The target is a DUF465 domain-containing protein from Sphingomonadales.

Target sequence: MSQHTPNELTKIFARDREVVTRLKASDAHFARLADEYHEVNRQVHRIEAETEAASDERFETLKKQRLKLLDELTAIVSHARTAA

Starting nanobody, numbered sequentially along the chain: EVQLVESGGGLVQPGGSLTLSCAASGFTFSRYLMAWYRQAPGKKRELVAGVSPFGNTLYMDSVKGRFTISRDNAKNSVYLQMNSLRAEDTAVYYCAAEELLSTDPAYWGQGTLVTVSS

Predicted structure:
């Protein structure tokens, strides 16, 4: 059974997949943020699935980091959608 | 002058509900991550829920499904709807504002006490 990580950007931005694909290819800043989001999201889900131990403080920090990355990604996608 | 002013705290029975409100002024509210933290006696302050400028939310596992955070940018306000309250939810609840590029809140409110007791 393949493992699917919840909160993947492809699902969050399902209605903007072409915009996201373009941004990942052409905007280095967006690409770096997307990669960081994926890494943080994987860490959060490993902790939620109990396959990785973490302190409460680290779990809290990771969840905040994921939210901030998502919001920054959302801002860029939203701007690219309306500017195009 | 930056102000975050919490209200809505009080005494409630287990299983009850409360809505906390936080009114903000003195900064560009719509650009901040808004969060609720809480601190029970003898414990460190902990994150409860957060809402980003674009409306993305987070919840700590202890409150997920029971608490709902929301914001109204037109009123410079953030809310915490607390349902199915338990004794362990007893704490002083703090509103906080955090810049997206920062790792810690820049502004804190004074707190509002929530007591869940029979």
């Amino acid at each position: 059974m393949s493992q699917h990580t919840p909160n993947e950007l492809t699902k969050i931005f399902a209605r903007d997949r072409e915009v996201v694909t373009r941004l990942k290819a052409s905007d280095a800043h967006f690409a770096r943020l997307a990669d960081e989001y994926h890494e943080v999201n994987r860490q959060v889900h490993r902790i939620e699935a109990e396959t990785e131990a973490a302190s409460d403080e680290r779990f809290e920090t990771l969840k905040k980091q994921r939210l901030k990355l998502l919001d920054e990604l959302t801002a860029i996608v939203s701007h690219a959608r309306t500017a195009a | 002058e930056v102000q975050l002013v919490e209200s809505g705290g009080g005494l409630v029975q287990p299983g009850g509900s409360l809505t906390l409100s936080c009114a903000a002024s003195g900064f560009t509210f719509s650009r901040y991550l808004m969060a609720w933290y809480r601190q029970a006696p003898g414990k460190k302050r902990e994150l409860v829920a957060g809402v980003s400028p674009f409306g993305n939310t987070l919840y700590m596992d202890s409150v997920k499904g029971r608490f709902t955070i929301s914001r109204d940018n037109a009123k410079n306000s953030v809310y915490l709807q607390m349902n199915s309250l338990r004794a362990e939810d007893t704490a002083v609840y703090y509103c906080a504002a955090e810049e997206l590029l920062s790792t810690d809140p820049a502004y804190w409110g004074q707190g509002t006490l929530v007591t869940v007791s029979s």

Every structure and change in binding described here is a computed prediction, not a measurement.

The first variant, N56->T in the binder's CDR2, is predicted to be severely damaging. N56 rests against target L70, and with threonine there the binder can no longer be placed reliably. The shorter side chain may fail to reach the target helix. The starting design is kept.

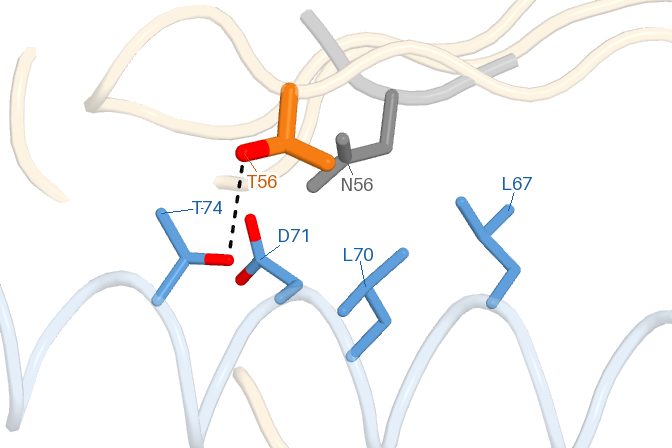
N56->T beside target L67, L70, D71 and T74, with the old side chain gray, the new one orange and target residues blue. Throughout, dashed lines are the polar contacts of just the one model drawn; some don't hold up in repeat predictions, and the text doesn't count them.

P53->N/T57->V, both in CDR2, is predicted to be tolerated. Position 53 trades proline's packing against target D71 for a backbone hydrogen bond to it, while valine, like the similarly shaped threonine, only grazes target L67. With no clear gain, neither edit is carried forward.

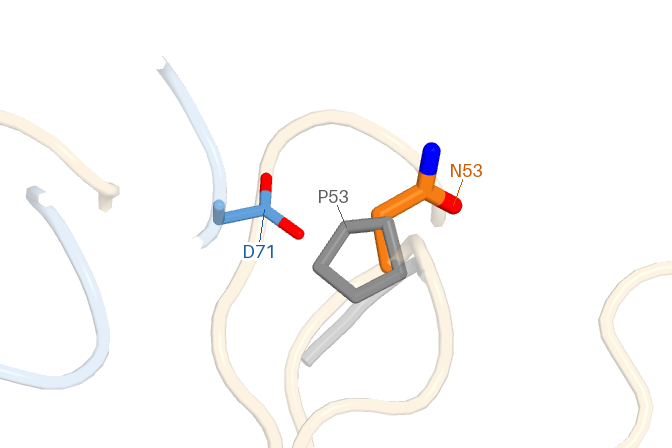
P53->N next to target D71.

F54->L/A106->S is predicted to be advantageous and becomes the best design so far. In CDR2, leucine preserves phenylalanine's packing against target D71, T74 and A75 and its backbone hydrogen bond to D71, so this patch apparently needs no aromatic ring. Position 106 in CDR3 has no lasting target contact either way. Elsewhere, binder D61 loses its salt bridge to target K63 and settles against target E48, and binder P53 eases away from D71. These contacts do not explain the gain, and neither edit can be credited alone.

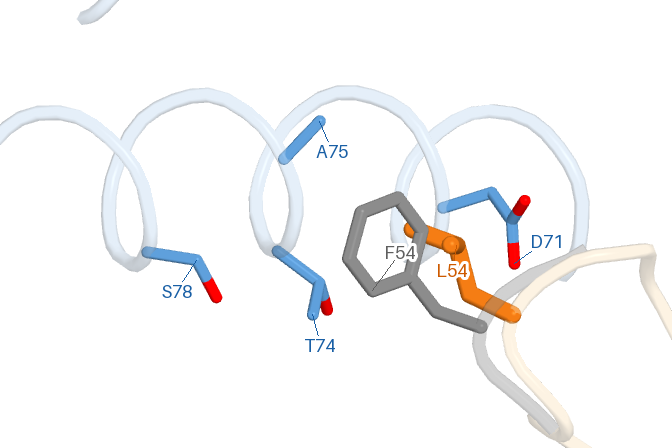
F54->L with target D71, T74, A75 and S78.

For N56->D/Y59->L, the prediction is severely damaging, and the variant is dropped. In the best design so far, binder N56 touches target L70 and hydrogen bonds to target D71, while the backbone of binder Y59 bonds to target K63. The variant has no dependable bound structure. Placing a negative aspartate beside D71 is a plausible cause, though losing the ring at 59 may contribute.

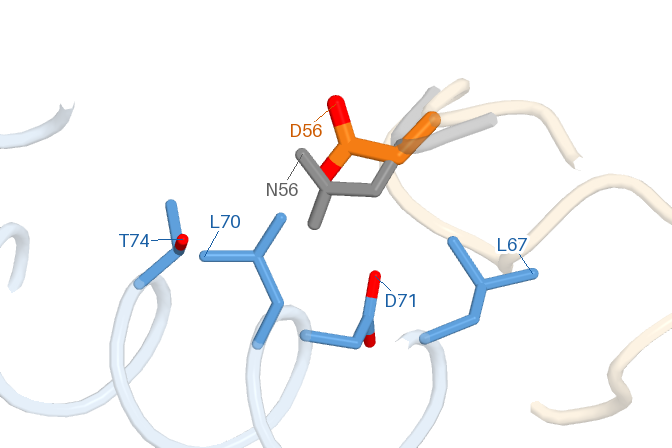
N56->D near target L67, L70, D71 and T74.

L54->H/E98->N comes out as tolerated in the prediction and is not adopted. Histidine keeps leucine's contacts and adds a hydrogen bond to target D71. In CDR3, the shorter, neutral asparagine gives up glutamate's salt bridges to target K64 and K68. Binder D61 regains its salt bridge, while binder L47 and N56 lose hydrogen bonds. Gains and losses may cancel.

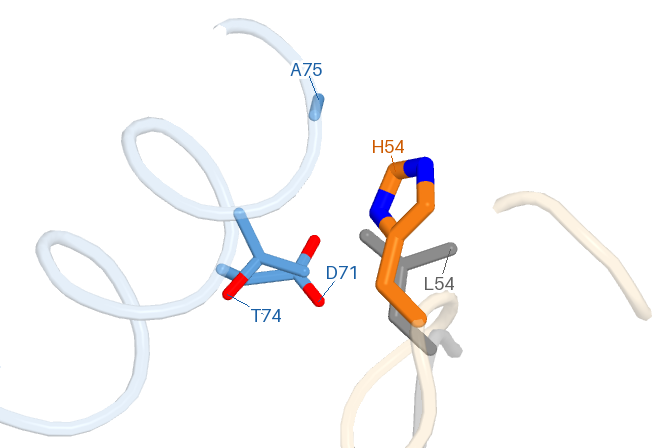
L54->H against target D71, T74 and A75.

The pair L33->Q/P53->Y is predicted to be damaging and is set aside. L33 in CDR1 lies against target L67 and K68, whereas glutamine only brushes L67. Tyrosine at 53, for all its bulk, makes as little contact with target D71 as proline does, and binder S52 and L54 each lose some hold on D71. Lost hydrophobic packing or a disturbed CDR2 could be responsible.

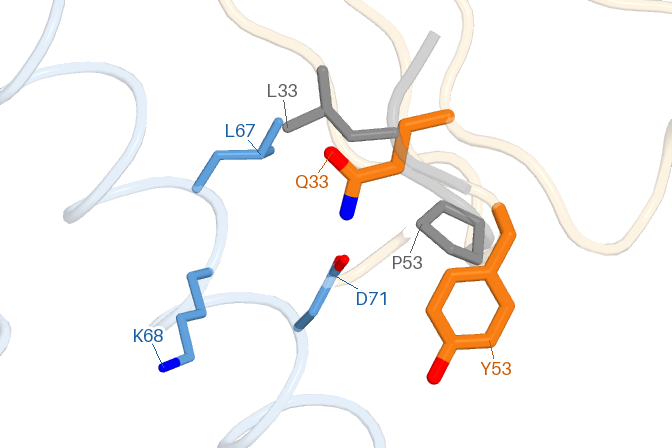
L33->Q and P53->Y with target L67, K68 and D71.

S52->R/T57->L is predicted to be highly damaging, so both edits are discarded. The binder's small S52 fits against target L67 and D71 and hydrogen bonds to D71, while T57 hardly reaches L67. No convincing complex emerges for the variant. Arginine could in principle pair with aspartate, but there is probably too little room for it here.

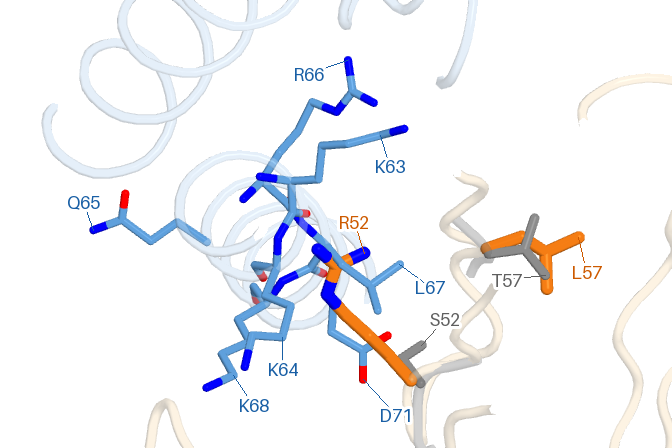
S52->R and T57->L, laid onto the earlier design's pose, with target K63 through K68 and D71.

The prediction for Y59->F/E98->Q is advantageous, making this the best design so far. Position 59 bonds to target K63 through its backbone, so that bond survives removal of the hydroxyl. Glutamine at 98 still lies along target K64 and hydrogen bonds to it, replacing the salt bridges to K64 and K68. Binder L33 and S102 also lose contact with target K68. The contacts leave the gain unexplained, but a charge at 98 appears dispensable.

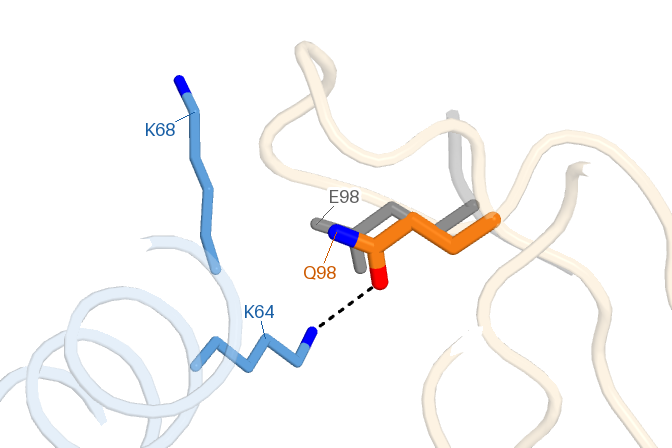
E98->Q beside target K64 and K68.

G55->A in CDR2 is predicted to be neutral and is not kept. Both residues merely skim target D71, and although binder D61 and Q98 lose some packing, the loop seems to have room for a methyl group.

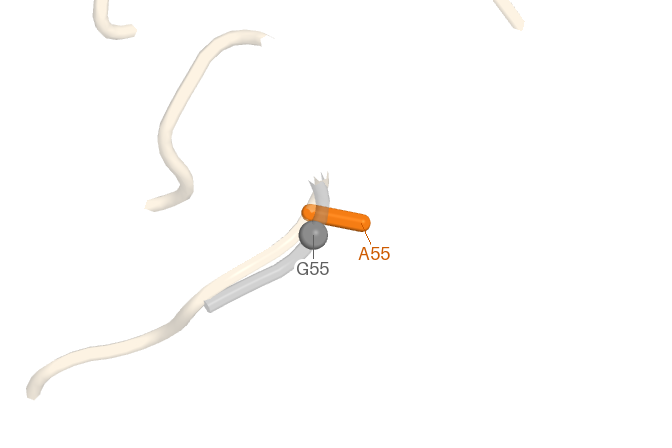
G55->A, with no target residue close enough to be drawn.

With S52->R/L101->Y, the predicted effect is severely damaging, and the best design so far stands. Binder L101 in CDR3 only grazes target K68, whereas S52 is held closely against target L67 and D71. Again no reliable placement is found. Arginine at 52 has now fared badly with different partner edits, which makes it the likely cause without isolating it.

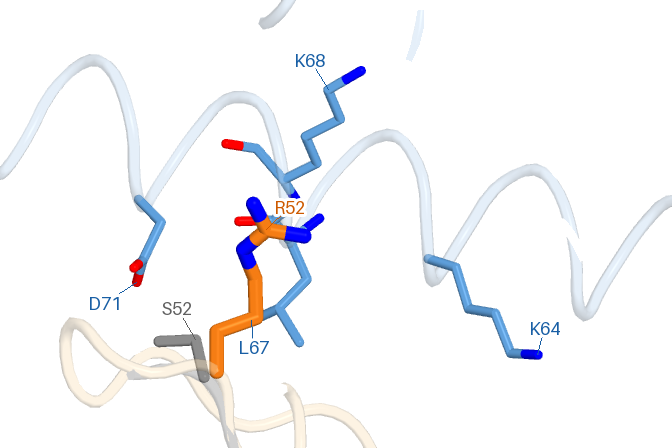
S52->R, laid onto the earlier design's pose, with target K64, L67, K68 and D71.

T57->L/L58->Q is also predicted to be highly damaging and is dropped. Binder T57 is peripheral, but L58 nestles against target K63, K64 and L67, where the lysines' hydrocarbon stems and the leucine offer a nonpolar surface. The variant's binding position is uncertain. Polar glutamine probably suits this patch poorly, although leucine at 57, present in an earlier poor variant too, may share the blame.

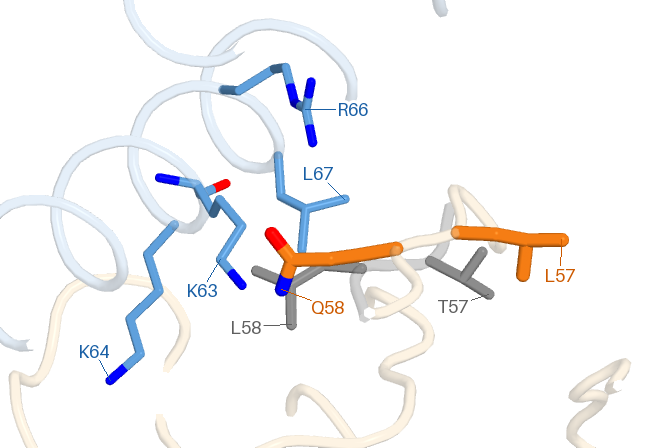
L58->Q and T57->L near target K63, K64, R66 and L67.

A damaging effect is predicted for P53->I/L100->I, which is not carried forward. Both original residues make only faint contact. Binder I53 gains a backbone hydrogen bond to target D71 and I100 leans on target K68, but binder S52 loses its packing against D71. Added contacts need not help, perhaps because they come at the expense of an existing fit.

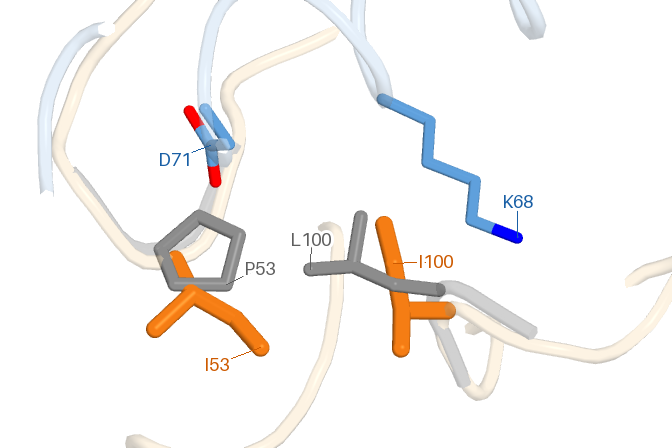
L100->I and P53->I with target K68 and D71.

L58->D/T103->F is predicted to be severely damaging and is discarded. Aspartate at 58 still touches target K63 and forms a salt bridge with target R66, but abandons target K64 and L67. In CDR3, position 103 goes from a glancing contact with target K64 to a backbone hydrogen bond. The new polar bonds apparently cannot replace leucine's hydrophobic packing, in line with the glutamine variant at 58.

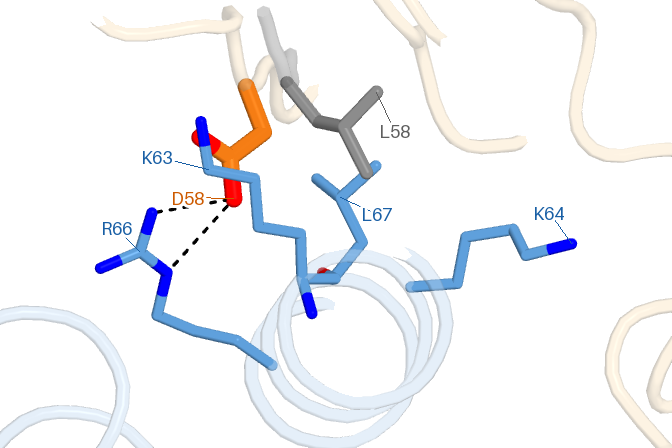
L58->D among target K63, K64, R66 and L67.

For L54->D/G55->K, the computed outcome is highly damaging, and neither edit is kept. Binder L54 covers target D71, T74 and A75, with G55 at the edge of D71, and the variant yields no trustworthy complex. Since phenylalanine, leucine and histidine all fit at 54, repulsion between aspartate and D71 is a reasonable inference. Lysine in place of glycine may also strain the loop.

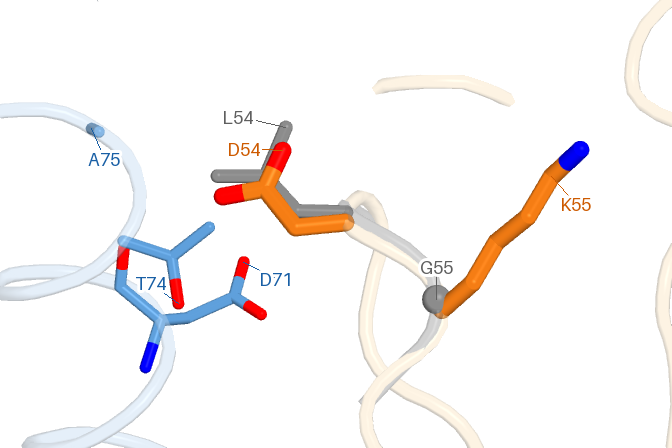
L54->D and G55->K, laid onto the earlier design's pose, with target D71, T74 and A75.

L101->V is predicted to be advantageous and gives a new best design so far. The gain belongs to this edit alone, yet valine, like leucine, scarcely meets target K68, so the contacts offer no explanation. The smaller, branched side chain might favor a useful CDR3 conformation.

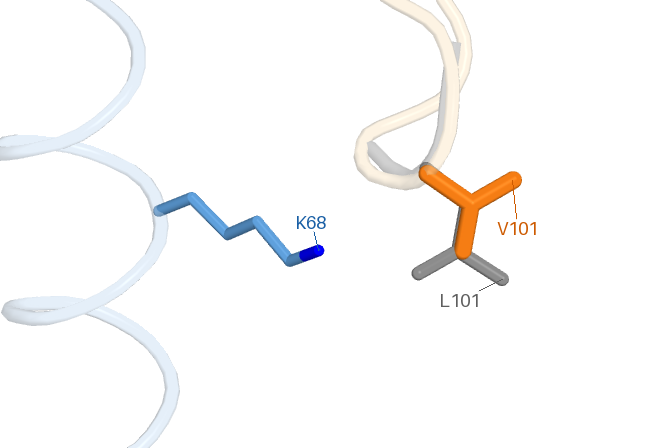
L101->V near target K68.

N56->I/Q98->E is predicted to be tolerated and is not adopted. Isoleucine exchanges asparagine's hydrogen bonds to target D71 and T74 for broader packing across target L67, L70 and D71. Glutamate restores the salt bridges to target K64 and K68, and binder L33, E99 and S102 also engage K68, while the binder's own K64 loses its salt bridge to target E48. Isoleucine is branched like threonine, so branching alone is unlikely to explain the poor result for N56->T. Its larger nonpolar surface may compensate, or the edit at 98 may mask a cost.

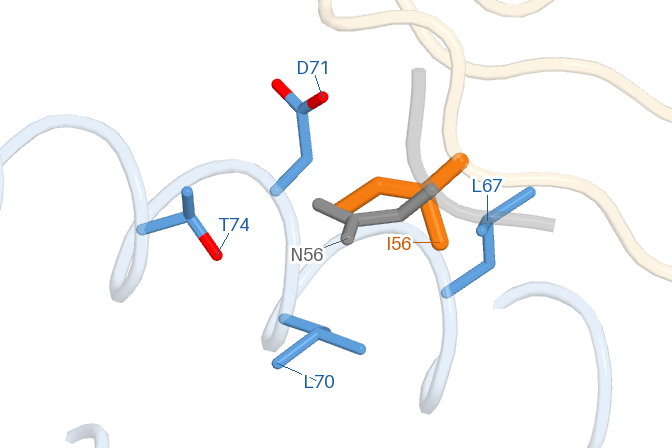
N56->I beside target L67, L70, D71 and T74.

The best design overall carries F54->L/Y59->F/E98->Q/L101->V/A106->S, and its predicted binding is far better than that of the starting nanobody.

Final sequence: EVQLVESGGGLVQPGGSLTLSCAASGFTFSRYLMAWYRQAPGKKRELVAGVSPLGNTLFMDSVKGRFTISRDNAKNSVYLQMNSLRAEDTAVYYCAAQELVSTDPSYWGQGTLVTVSS

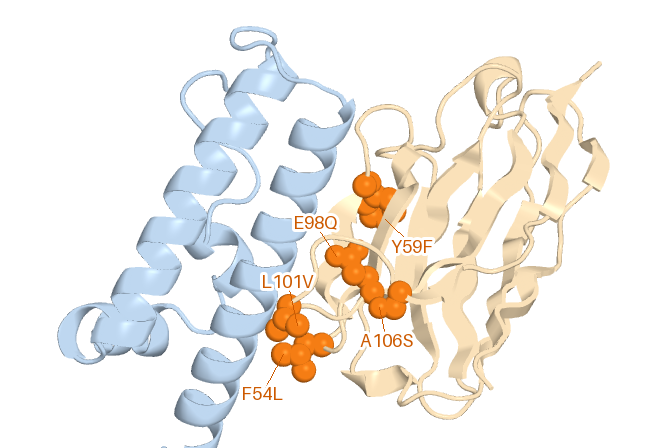
The whole final complex, with the target pale blue, the binder pale orange and side chains that differ from the start as orange spheres.

Against this helical surface, the predictions favor a closely fitted CDR2. That means a small serine at binder position 52 to bond with target D71, a hydrophobic leucine at 58 against target K63, K64 and L67, and a sizeable uncharged residue at 54 over target D71, T74 and A75. Position 56 suits asparagine, or isoleucine at least alongside E98. Position 59 binds through its backbone and does well as phenylalanine.

Around this core, the modelled interface keeps binder L33 on target L67, binder Y37 bonded to target K64, and binder L47 and M60 against target E60. Framework K44, D61 and K64 form salt bridges with target E57, K63 and E48, respectively. In CDR3, either glutamine or glutamate at 98 can engage target K64, and valine is preferred to leucine at 101.

The predictions argue against threonine at 56 and, with the caution owed to paired edits, against arginine at 52, polar replacements for L33 or L58, and aspartate at 54 or 56 next to target D71.